Nanobody design against a STAS/SEC14 domain protein

The target is a STAS/SEC14 domain-containing protein from Bacteroidota, and the site poses a problem of mixed chemistry. A helix and neighbouring strands expose greasy side chains among acidic residues and polar loops, so a binder has to cover the nonpolar surface without stranding the charges around it. All structures and binding outcomes here come from a model, and none has been measured.

Target sequence: MTQALEHHLSLSFGEITVYNDYVYTIMNEGITVQPNFNDILLAVAEIYYSDREFVYITHRINSYSIDPIIYLETSKIKNLKGFIAVCPNKSLIESFRVEKLFFNKPFAVYQTLDEALKYKEKLLSGEH

Starting nanobody: QVQLVESGGGLVQAGGSLRLSCAASGLTGGFRGMGWFRQAPGKEREFVAAISRRGRTLYADSVKGRFTISRDNSKNTQYLQMNSLKPEDTAVYYCAARSSGGRRYGIIEAYWGQGTQVTVSS

This is the structural model for those sequences.
């Protein structure tokens, strides 16, 4: 009886869903992502991915603010292989240019979740 | 034969406390992450708390400050201390645990208990 889904976490800043090899987030409208988000993501990495690598996928449905320096600490999570943003609004993709500079591992942006999931497989297989 | 057995549920007045236990057995090498979910009638199952093998914790905002998760690795048992209980905490509480499979690229599976009822009366 395999239960790879069902770890959905509703938190004050948004929703986190834990899949077998990736964590999927949707941030709430209008929030500012605080530095303590890294403490939450580190807990997820340690609780759910302690003996495997995983990928972070965020789906930018809502508008929110993030200080890009947060990504420096996010990059230090040992078993995190990469960061993928799903950004359906093509006109907003350029805004990720600054965020990418602060993340010291693979960082990609796609318009669809299907594209993100394909790239996740490449990251976890060691190809990219 | 992985088994997760919850205990400690029951009926309690609002403002009261309960301590849930979840004993896990049948997995060589022990369990990695452990945690609790709950499901109220007519609602989706929701996250309550989780704990890593090394004791790092994560809580849903609705229980933070009131609930404390802990574990005893020598007994493969986790505990949920629930204080200041409210009627909205009424639910079936499910223990969950992840295997310590050791595989870097394999699928890591979660196991679930059958649940224990917690009822908080006003």
């Amino acid at each position: 009886m395999t239960q790879a889904l069902e770890h959905h976490l509703s938190l004050s800043f948004g929703e986190i869903t834990v899949y077998n090899d990736y964590v999927y987030t949707i941030m709430n409208e209008g929030i500012t992502v605080q530095p303590n988000f890294n403490d939450i993501l580190l807990a997820v990495a340690e609780i759910y991915y302690s003996d495997r690598e995983f990928v972070y996928i965020t789906h930018r449905i809502n508008s929110y603010s993030i200080d890009p320096i947060i990504y420096l600490e996010t990059s230090k999570i040992k078993n995190l292989k990469g960061f993928i943003a799903v950004c359906p609004n093509k006109s907003l993709i350029e805004s990720f240019r600054v965020e990418k500079l602060f993340f010291n591992k693979p960082f990609a942006v796609y318009q669809t979740l299907d594209e993100a999931l394909k790239y996740k497989e490449k990251l976890l297989s060691g190809e990219h | 034969q992985v088994q997760l057995v919850e205990s400690g549920g029951g009926l309690v007045q609002a403002g009261g406390s309960l301590r849930l236990s979840c004993a896990a057995s049948g997995l060589t090498g022990g369990f990695r992450g452990m945690g609790w979910f709950r499901q109220a009638p007519g609602k989706e199952r929701e996250f309550v708390a989780a704990i890593s093998r090394r004791g790092r914790t994560l809580y849903a905002d609705s229980v933070k400050g009131r609930f404390t998760i802990s574990r005893d690795n020598s007994k493969n048992t986790q505990y949920l201390q629930m204080n200041s209980l409210k009627p909205e905490d009424t639910a079936v509480y499910y223990c969950a645990a992840r295997s310590s499979g050791g595989r870097r690229y394999g699928i890591i599976e979660a196991y679930w208990g059958q649940g224990t009822q917690v009822t908080v009366s006003s």

Both chains are numbered sequentially, with no antibody scheme, and every mutation is in the binder. At the start, the binder's CDR2 lies against the target helix around Glu46 and Ile47, its CDR3 follows the target's Tyr48, Asp51 and Arg52, and its framework meets target His7 to Ser12. Each mutant is made from, and compared with, the working design, which is the best so far.

The Ile51→Phe/Ile108→Leu mutant shows much poorer predicted binding. Beforehand, binder Ile51 only grazes target Ile47, while Ile108 rests against target Arg52. The mutant cannot be placed reliably, so its contacts do not reveal which mutation is responsible.

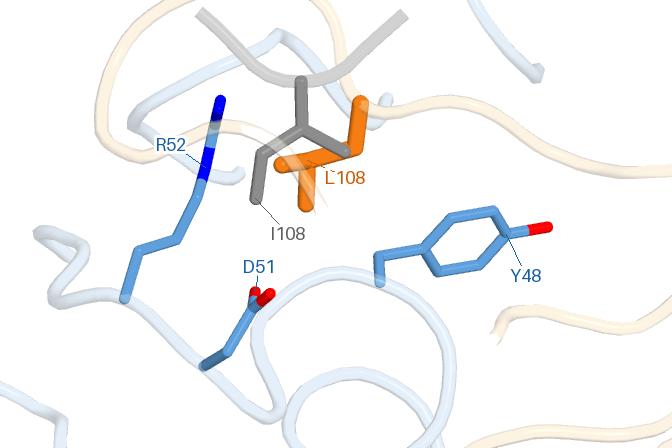
Ile108→Leu with target Tyr48, Asp51 and Arg52; in close-ups the old side chain is gray, the new one orange and the target blue. Here and below, any dashes link polar atoms that lie close in one sampled model; the text counts only contacts that most of the models share.

Introducing Arg103→Ser/Ile107→Pro is expected to raise binding. Arg103 hardly reaches the target, whereas Ser103 hydrogen-bonds through its backbone to target Arg52. Pro107, like the isoleucine, just brushes target Asn20. Nearby, binder Ser100 gains a hydrogen bond to target Asp51, and Ile108 settles against target Asn20. A stiffer CDR3 with less positive charge near the target's arginine may explain the gain. This becomes the working design.

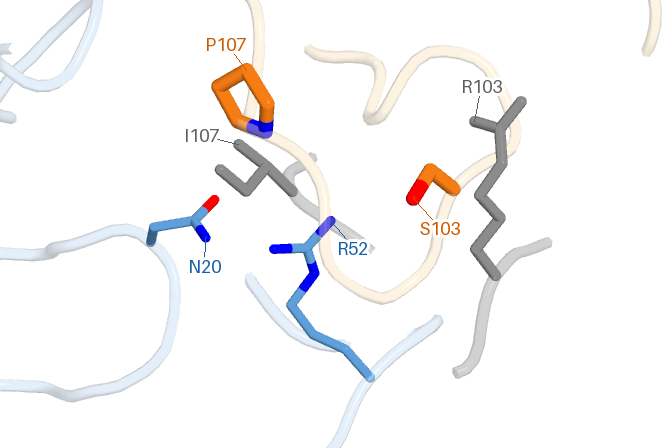
Arg103→Ser and Ile107→Pro with target Asn20 and Arg52.

Arg32→Asn/Ile51→Leu/Ser52→Arg/Leu58→Arg is predicted to reduce affinity sharply, and no credible complex emerges. The mutations remove Arg32's salt bridge to target Asp51, Ser52's hydrogen bond to target Glu46, and the leucine covering target Leu9 and Ile40. Long, charged arginines probably fit badly against this largely greasy surface.

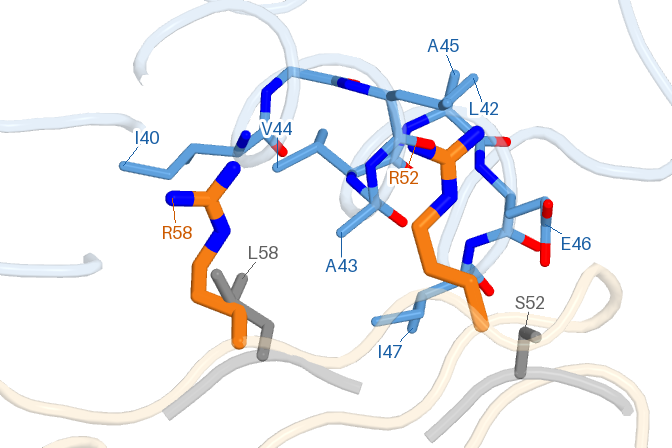
Leu58→Arg and Ser52→Arg laid onto the earlier pose, with target residues Ile40 to Ile47.

The Leu58→Ile/Ser103→Ala/Tyr105→Leu/Ile108→Gly mutant shows poorer modelled binding. Position 58 moves from target Leu9 and Ile40 to Ala43, Val44 and Ile47, and position 105 stays marginal. Ala103 loses the backbone bond to target Arg52, Gly108 gives up target Asn20 and Arg52, and the bonds from binder Ser100 and Gly106 disappear too. A loosened CDR3 is the likely cost.

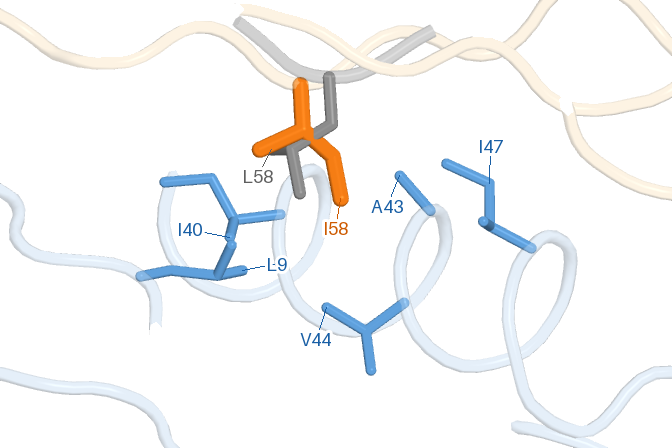
Leu58→Ile with target Leu9, Ile40, Ala43, Val44 and Ile47.

Introducing Ser52→Ile/Arg98→Val/Gly106→Thr/Pro107→His is expected to lower binding greatly, and leaves the placement uncertain. Isoleucine cannot make Ser52's hydrogen bond to target Glu46, nor valine Arg98's to target His7. Threonine may also distort the loop where Gly106's backbone binds target Asn20 and Arg52.

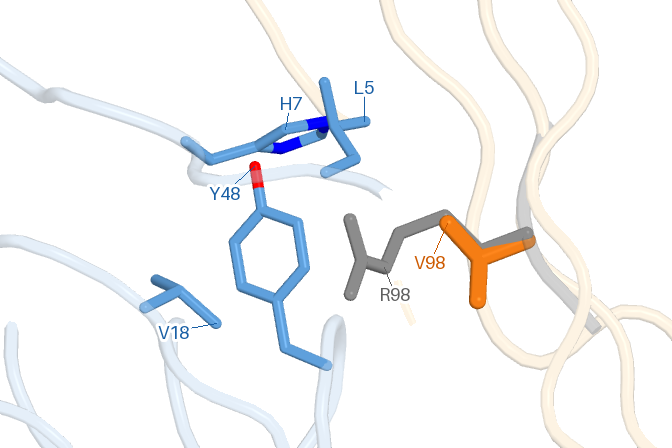
Arg98→Val laid onto the earlier pose, with target Leu5, His7, Val18 and Tyr48.

Ala50→Thr/Ser100→Arg/Ile108→Val/Ala110→Glu is predicted to reduce affinity severely, with no dependable binding geometry. In the working design, Ala50 touches target Ile47, Ser100 bonds to target Asp51, Ile108 lies on target Asn20 and Arg52, and Ala110 meets target Leu5. Placing polar groups at the two nonpolar alanine contacts may be part of the trouble.

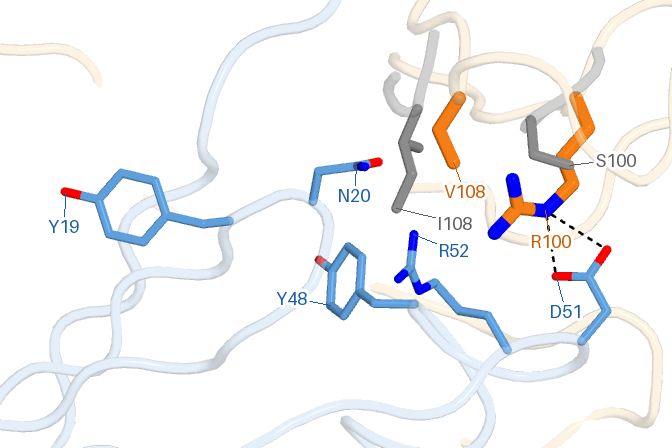
Ile108→Val and Ser100→Arg with target Tyr19, Asn20, Tyr48, Asp51 and Arg52.

The Ala50→Lys/Arg56→His mutant shows far poorer computed binding and cannot be positioned with confidence. Lysine puts length and charge where a methyl group meets target Ile47, a plausible misfit. Histidine replaces an arginine that lies along target Leu42 and Ala43 and pairs with target Glu46.

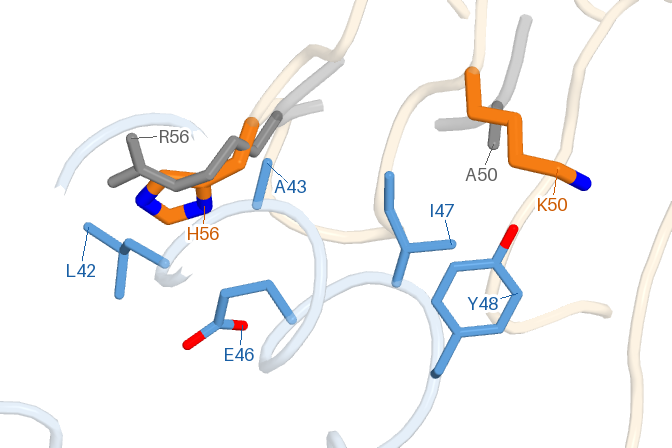
Arg56→His and Ala50→Lys with target Leu42, Ala43, Glu46, Ile47 and Tyr48.

Introducing Ser103→Gly/Tyr105→Phe is expected to leave binding about the same. Gly103 keeps the backbone bond to target Arg52, which needs no serine hydroxyl, and Phe105 loses only faint contacts with target Asn20 and Arg52. Binder Arg104 gains a salt bridge to target Glu121 and contact with target Leu124, without net benefit. Neither mutation is kept.

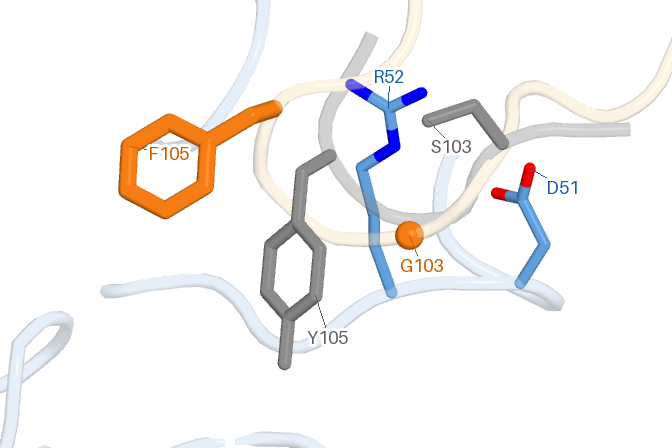
Ser103→Gly and Tyr105→Phe, the old binder laid onto the new pose, with target Asp51 and Arg52.

Gly33→Ala/Pro107→Ile is predicted to reduce affinity greatly, and the model finds no convincing placement. Gly33 only skims target Ile47, and Pro107 target Asn20, so lost contacts explain little. Reverting the proline may change the shape of CDR3, although its effect is not isolated.

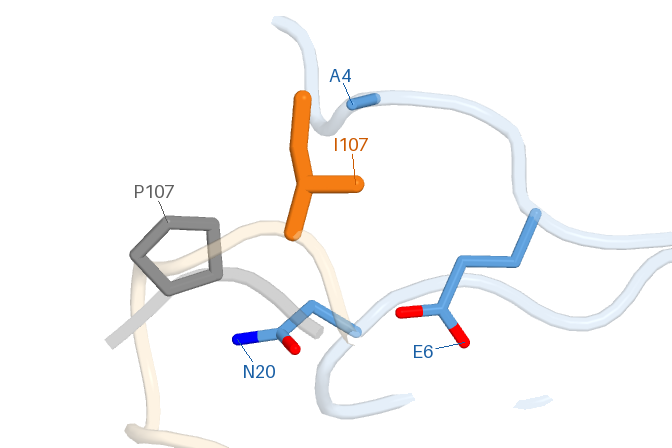
Pro107→Ile with target Ala4, Glu6 and Asn20.

The Arg32→Lys/Arg56→Phe/Leu58→Ile/Glu109→Trp mutant shows poorer predicted binding. Trp109 reaches target Ile47 and Tyr48, where the glutamate had no stable contact, and Ile58 spreads onto the target helix. However, Lys32 loses the salt bridge to target Asp51, and Phe56 the one to target Glu46, which binder Arg54 takes up. The binder shifts, breaking Ser52's bond to target Glu46 and Asp61's to target Ser12. These losses appear to outweigh the new packing.

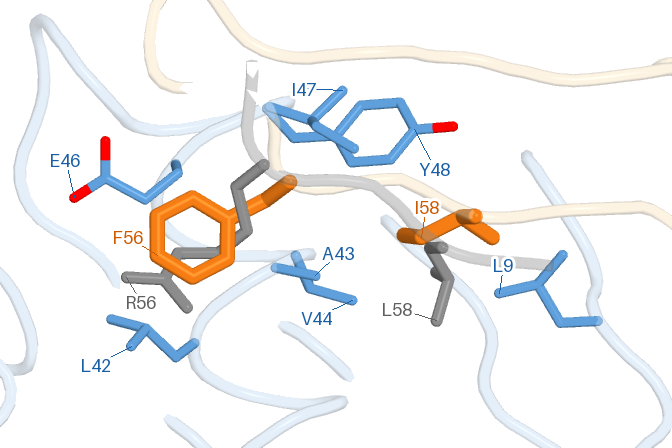
Leu58→Ile and Arg56→Phe with target Leu9, Leu42, Ala43, Val44, Glu46, Ile47 and Tyr48.

Introducing Ala50→Val/Ser100→Gly/Pro107→Ala/Glu109→Pro is expected to lower binding markedly. Val50 still meets target Ile47, and positions 107 and 109 remain peripheral, but Gly100 loses the hydrogen bond to target Asp51. Binder Gly106 releases target Arg52 and Leu58 leaves target Leu9, while other CDR3 bonds form. This exchange does not readily explain so large a drop.

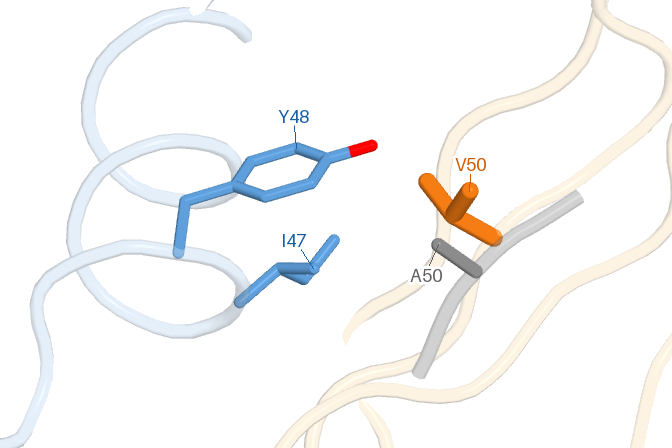
Ala50→Val with target Ile47 and Tyr48.

Ser52→His/Ser100→Glu/Pro107→Asn/Ala110→Tyr is predicted to reduce affinity drastically, with no trustworthy pose. Glutamate replaces a serine bonded to target Asp51, inviting repulsion between acids. Rings also replace small side chains at target Glu46 and Ile47 (position 52) and target Leu5 (position 110), where they may not fit.

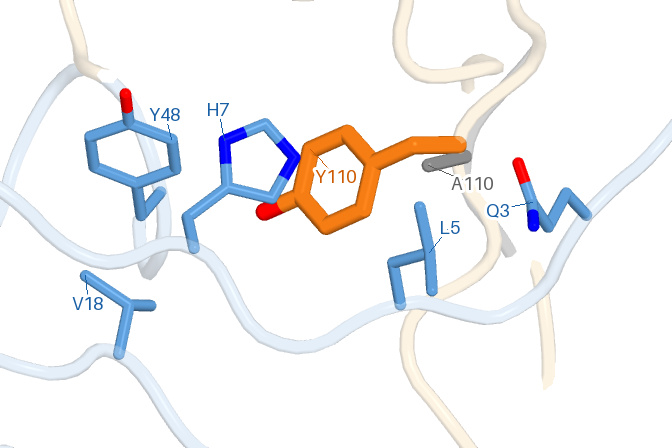
Ala110→Tyr with target Gln3, Leu5, His7, Val18 and Tyr48.

The Arg56→Tyr/Tyr105→Leu mutant shows essentially unchanged modelled binding. Tyr56 covers target Leu42, Ala43 and Glu46 as the arginine does, and binder Arg54 supplies the salt bridge to target Glu46, which probably compensates. Leu105 sheds only marginal contacts. Binder Leu58 trades target Leu9 for Val44 and Ile47, and Asp61 loses its bonds to target Ser12. The working design stays as it is.

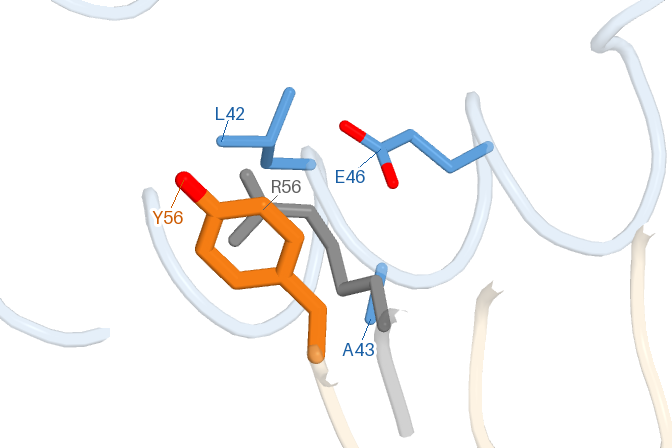
Arg56→Tyr with target Leu42, Ala43 and Glu46.

Introducing Ser52→Val/Tyr59→Phe/Arg98→Tyr/Gly106→Asp is expected to lower binding steeply, leaving the complex poorly defined. Tyr59 has little to lose at target Leu11, but the other three residues all hydrogen-bond to the target: Ser52 to Glu46, Arg98 to His7, and Gly106 to Asn20 and Arg52. Disturbing them together is the likelier cause.

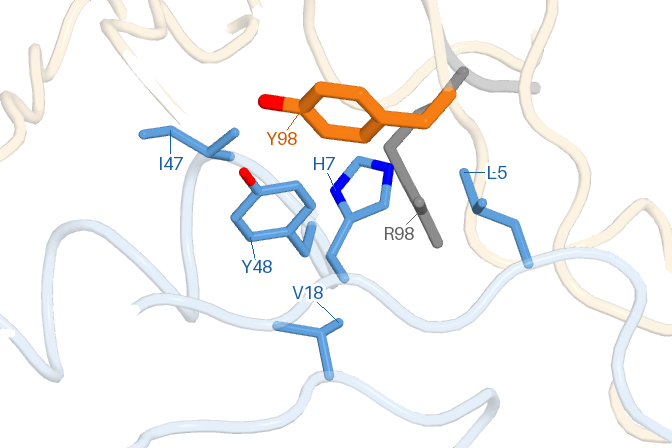
Arg98→Tyr laid onto the earlier pose, with target Leu5, His7, Val18, Ile47 and Tyr48.

Ala50→Gly/Ser52→Arg/Ser100→Phe/Pro107→Leu is predicted to reduce affinity heavily, and gives no reliable placement. Glycine removes the methyl group touching target Ile47, and phenylalanine the hydroxyl at target Asp51. Arginine could in principle pair with target Glu46, but may be too large for the serine's place against the helix.

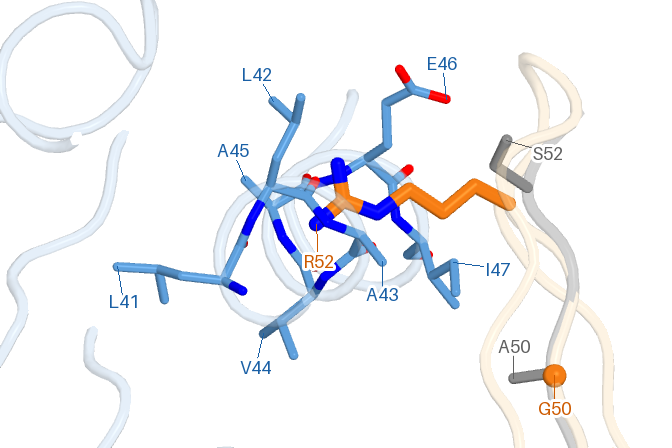
Ser52→Arg and Ala50→Gly laid onto the earlier pose, with target residues Leu41 to Ile47.

The Gly33→Ala/Gly102→Arg/Ile108→Leu/Glu109→Phe mutant shows much better predicted binding. Phe109 replaces an unengaged acid and lies against target His7, Ile47 and Tyr48. Leu108 leaves target Arg52 and contacts His7, Val18, Asn20 and Tyr48. Ala33 firms up the contact with target Ile47, while Arg102 only grazes target Arg52. The binder shifts, and its Arg98 bonds to the backbone of target Ile47 as Ser100 releases target Asp51. Fuller burial of the nonpolar patch probably drives the gain, though no mutation is isolated. Ala33 and Leu108 each appeared in a much poorer mutant earlier, so context evidently matters. This becomes the working design.

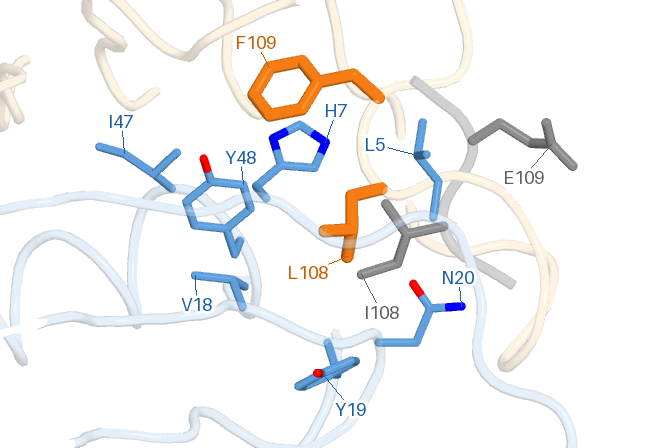
Ile108→Leu and Glu109→Phe with target Leu5, His7, Val18, Tyr19, Asn20, Ile47 and Tyr48.

Introducing Ala50→Tyr/Arg98→Asn/Ser100→His/Gly101→Asn is expected to lower binding greatly. Arg98 bonds to the target's Ile47 backbone and Ser50, lies on its Tyr48 and forms a salt bridge with its Asp51; Asn98 does none of this. His100 makes no lasting contact, and Asn101 loses the backbone bond to target Asp51. Tyr50 meets target Ala43 instead of Ile47, and its bulk may contribute to a shift that pulls CDR2 off target Glu46.

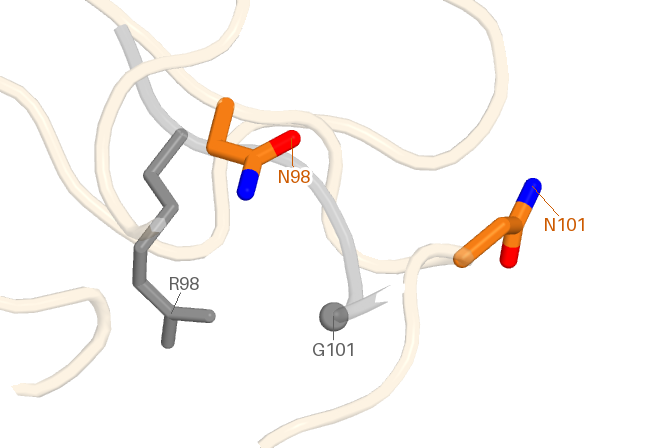
Arg98→Asn and Gly101→Asn, with the old binder laid onto the new pose and no target residue close enough to draw.

The best design overall carries Gly33→Ala/Gly102→Arg/Arg103→Ser/Ile107→Pro/Ile108→Leu/Glu109→Phe. It is predicted to bind far better than the start, with a confidently modelled interface.

Final nanobody: QVQLVESGGGLVQAGGSLRLSCAASGLTGGFRAMGWFRQAPGKEREFVAAISRRGRTLYADSVKGRFTISRDNSKNTQYLQMNSLKPEDTAVYYCAARSSGRSRYGPLFAYWGQGTQVTVSS

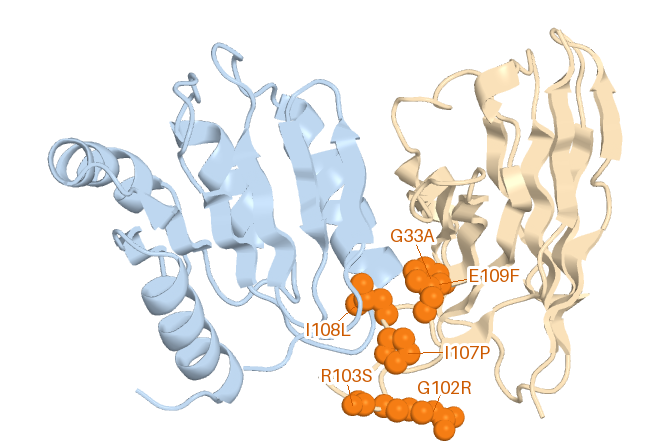
The final complex, with the target pale blue, the binder pale orange and side chains that differ from the start as orange spheres.

The predictions favor a binder that covers the target's His7, Val18, Ile47 and Tyr48 with nonpolar side chains: leucine at 108, phenylalanine at 109 and alanines at 33 and 50. Binder Leu58 extends this cover to target Leu9 and Ala43, with framework Phe37 and Phe47 alongside. Around that core, the favored polar partners are a small hydrogen-bonding Ser52 for target Glu46 and a long, basic Arg98 for target Asp51. Position 56 suits a side chain that can lie along the helix, with arginine adding a salt bridge and tyrosine tolerated. The CDR3 backbone at 101, 103, 104 and 106 binds target Asp51, Arg52 and Asn20, and Pro107 may hold it in shape, while position 105 accepts some variation.

The predictions argue against bulk or charge at binder positions 50 and 52, and against replacing Ile51, Leu58, Arg98, Ser100, Gly106 or Pro107. Every mutant altering one of these positions in those ways fares worse, but always with other mutations present, so the evidence against any single change is indirect.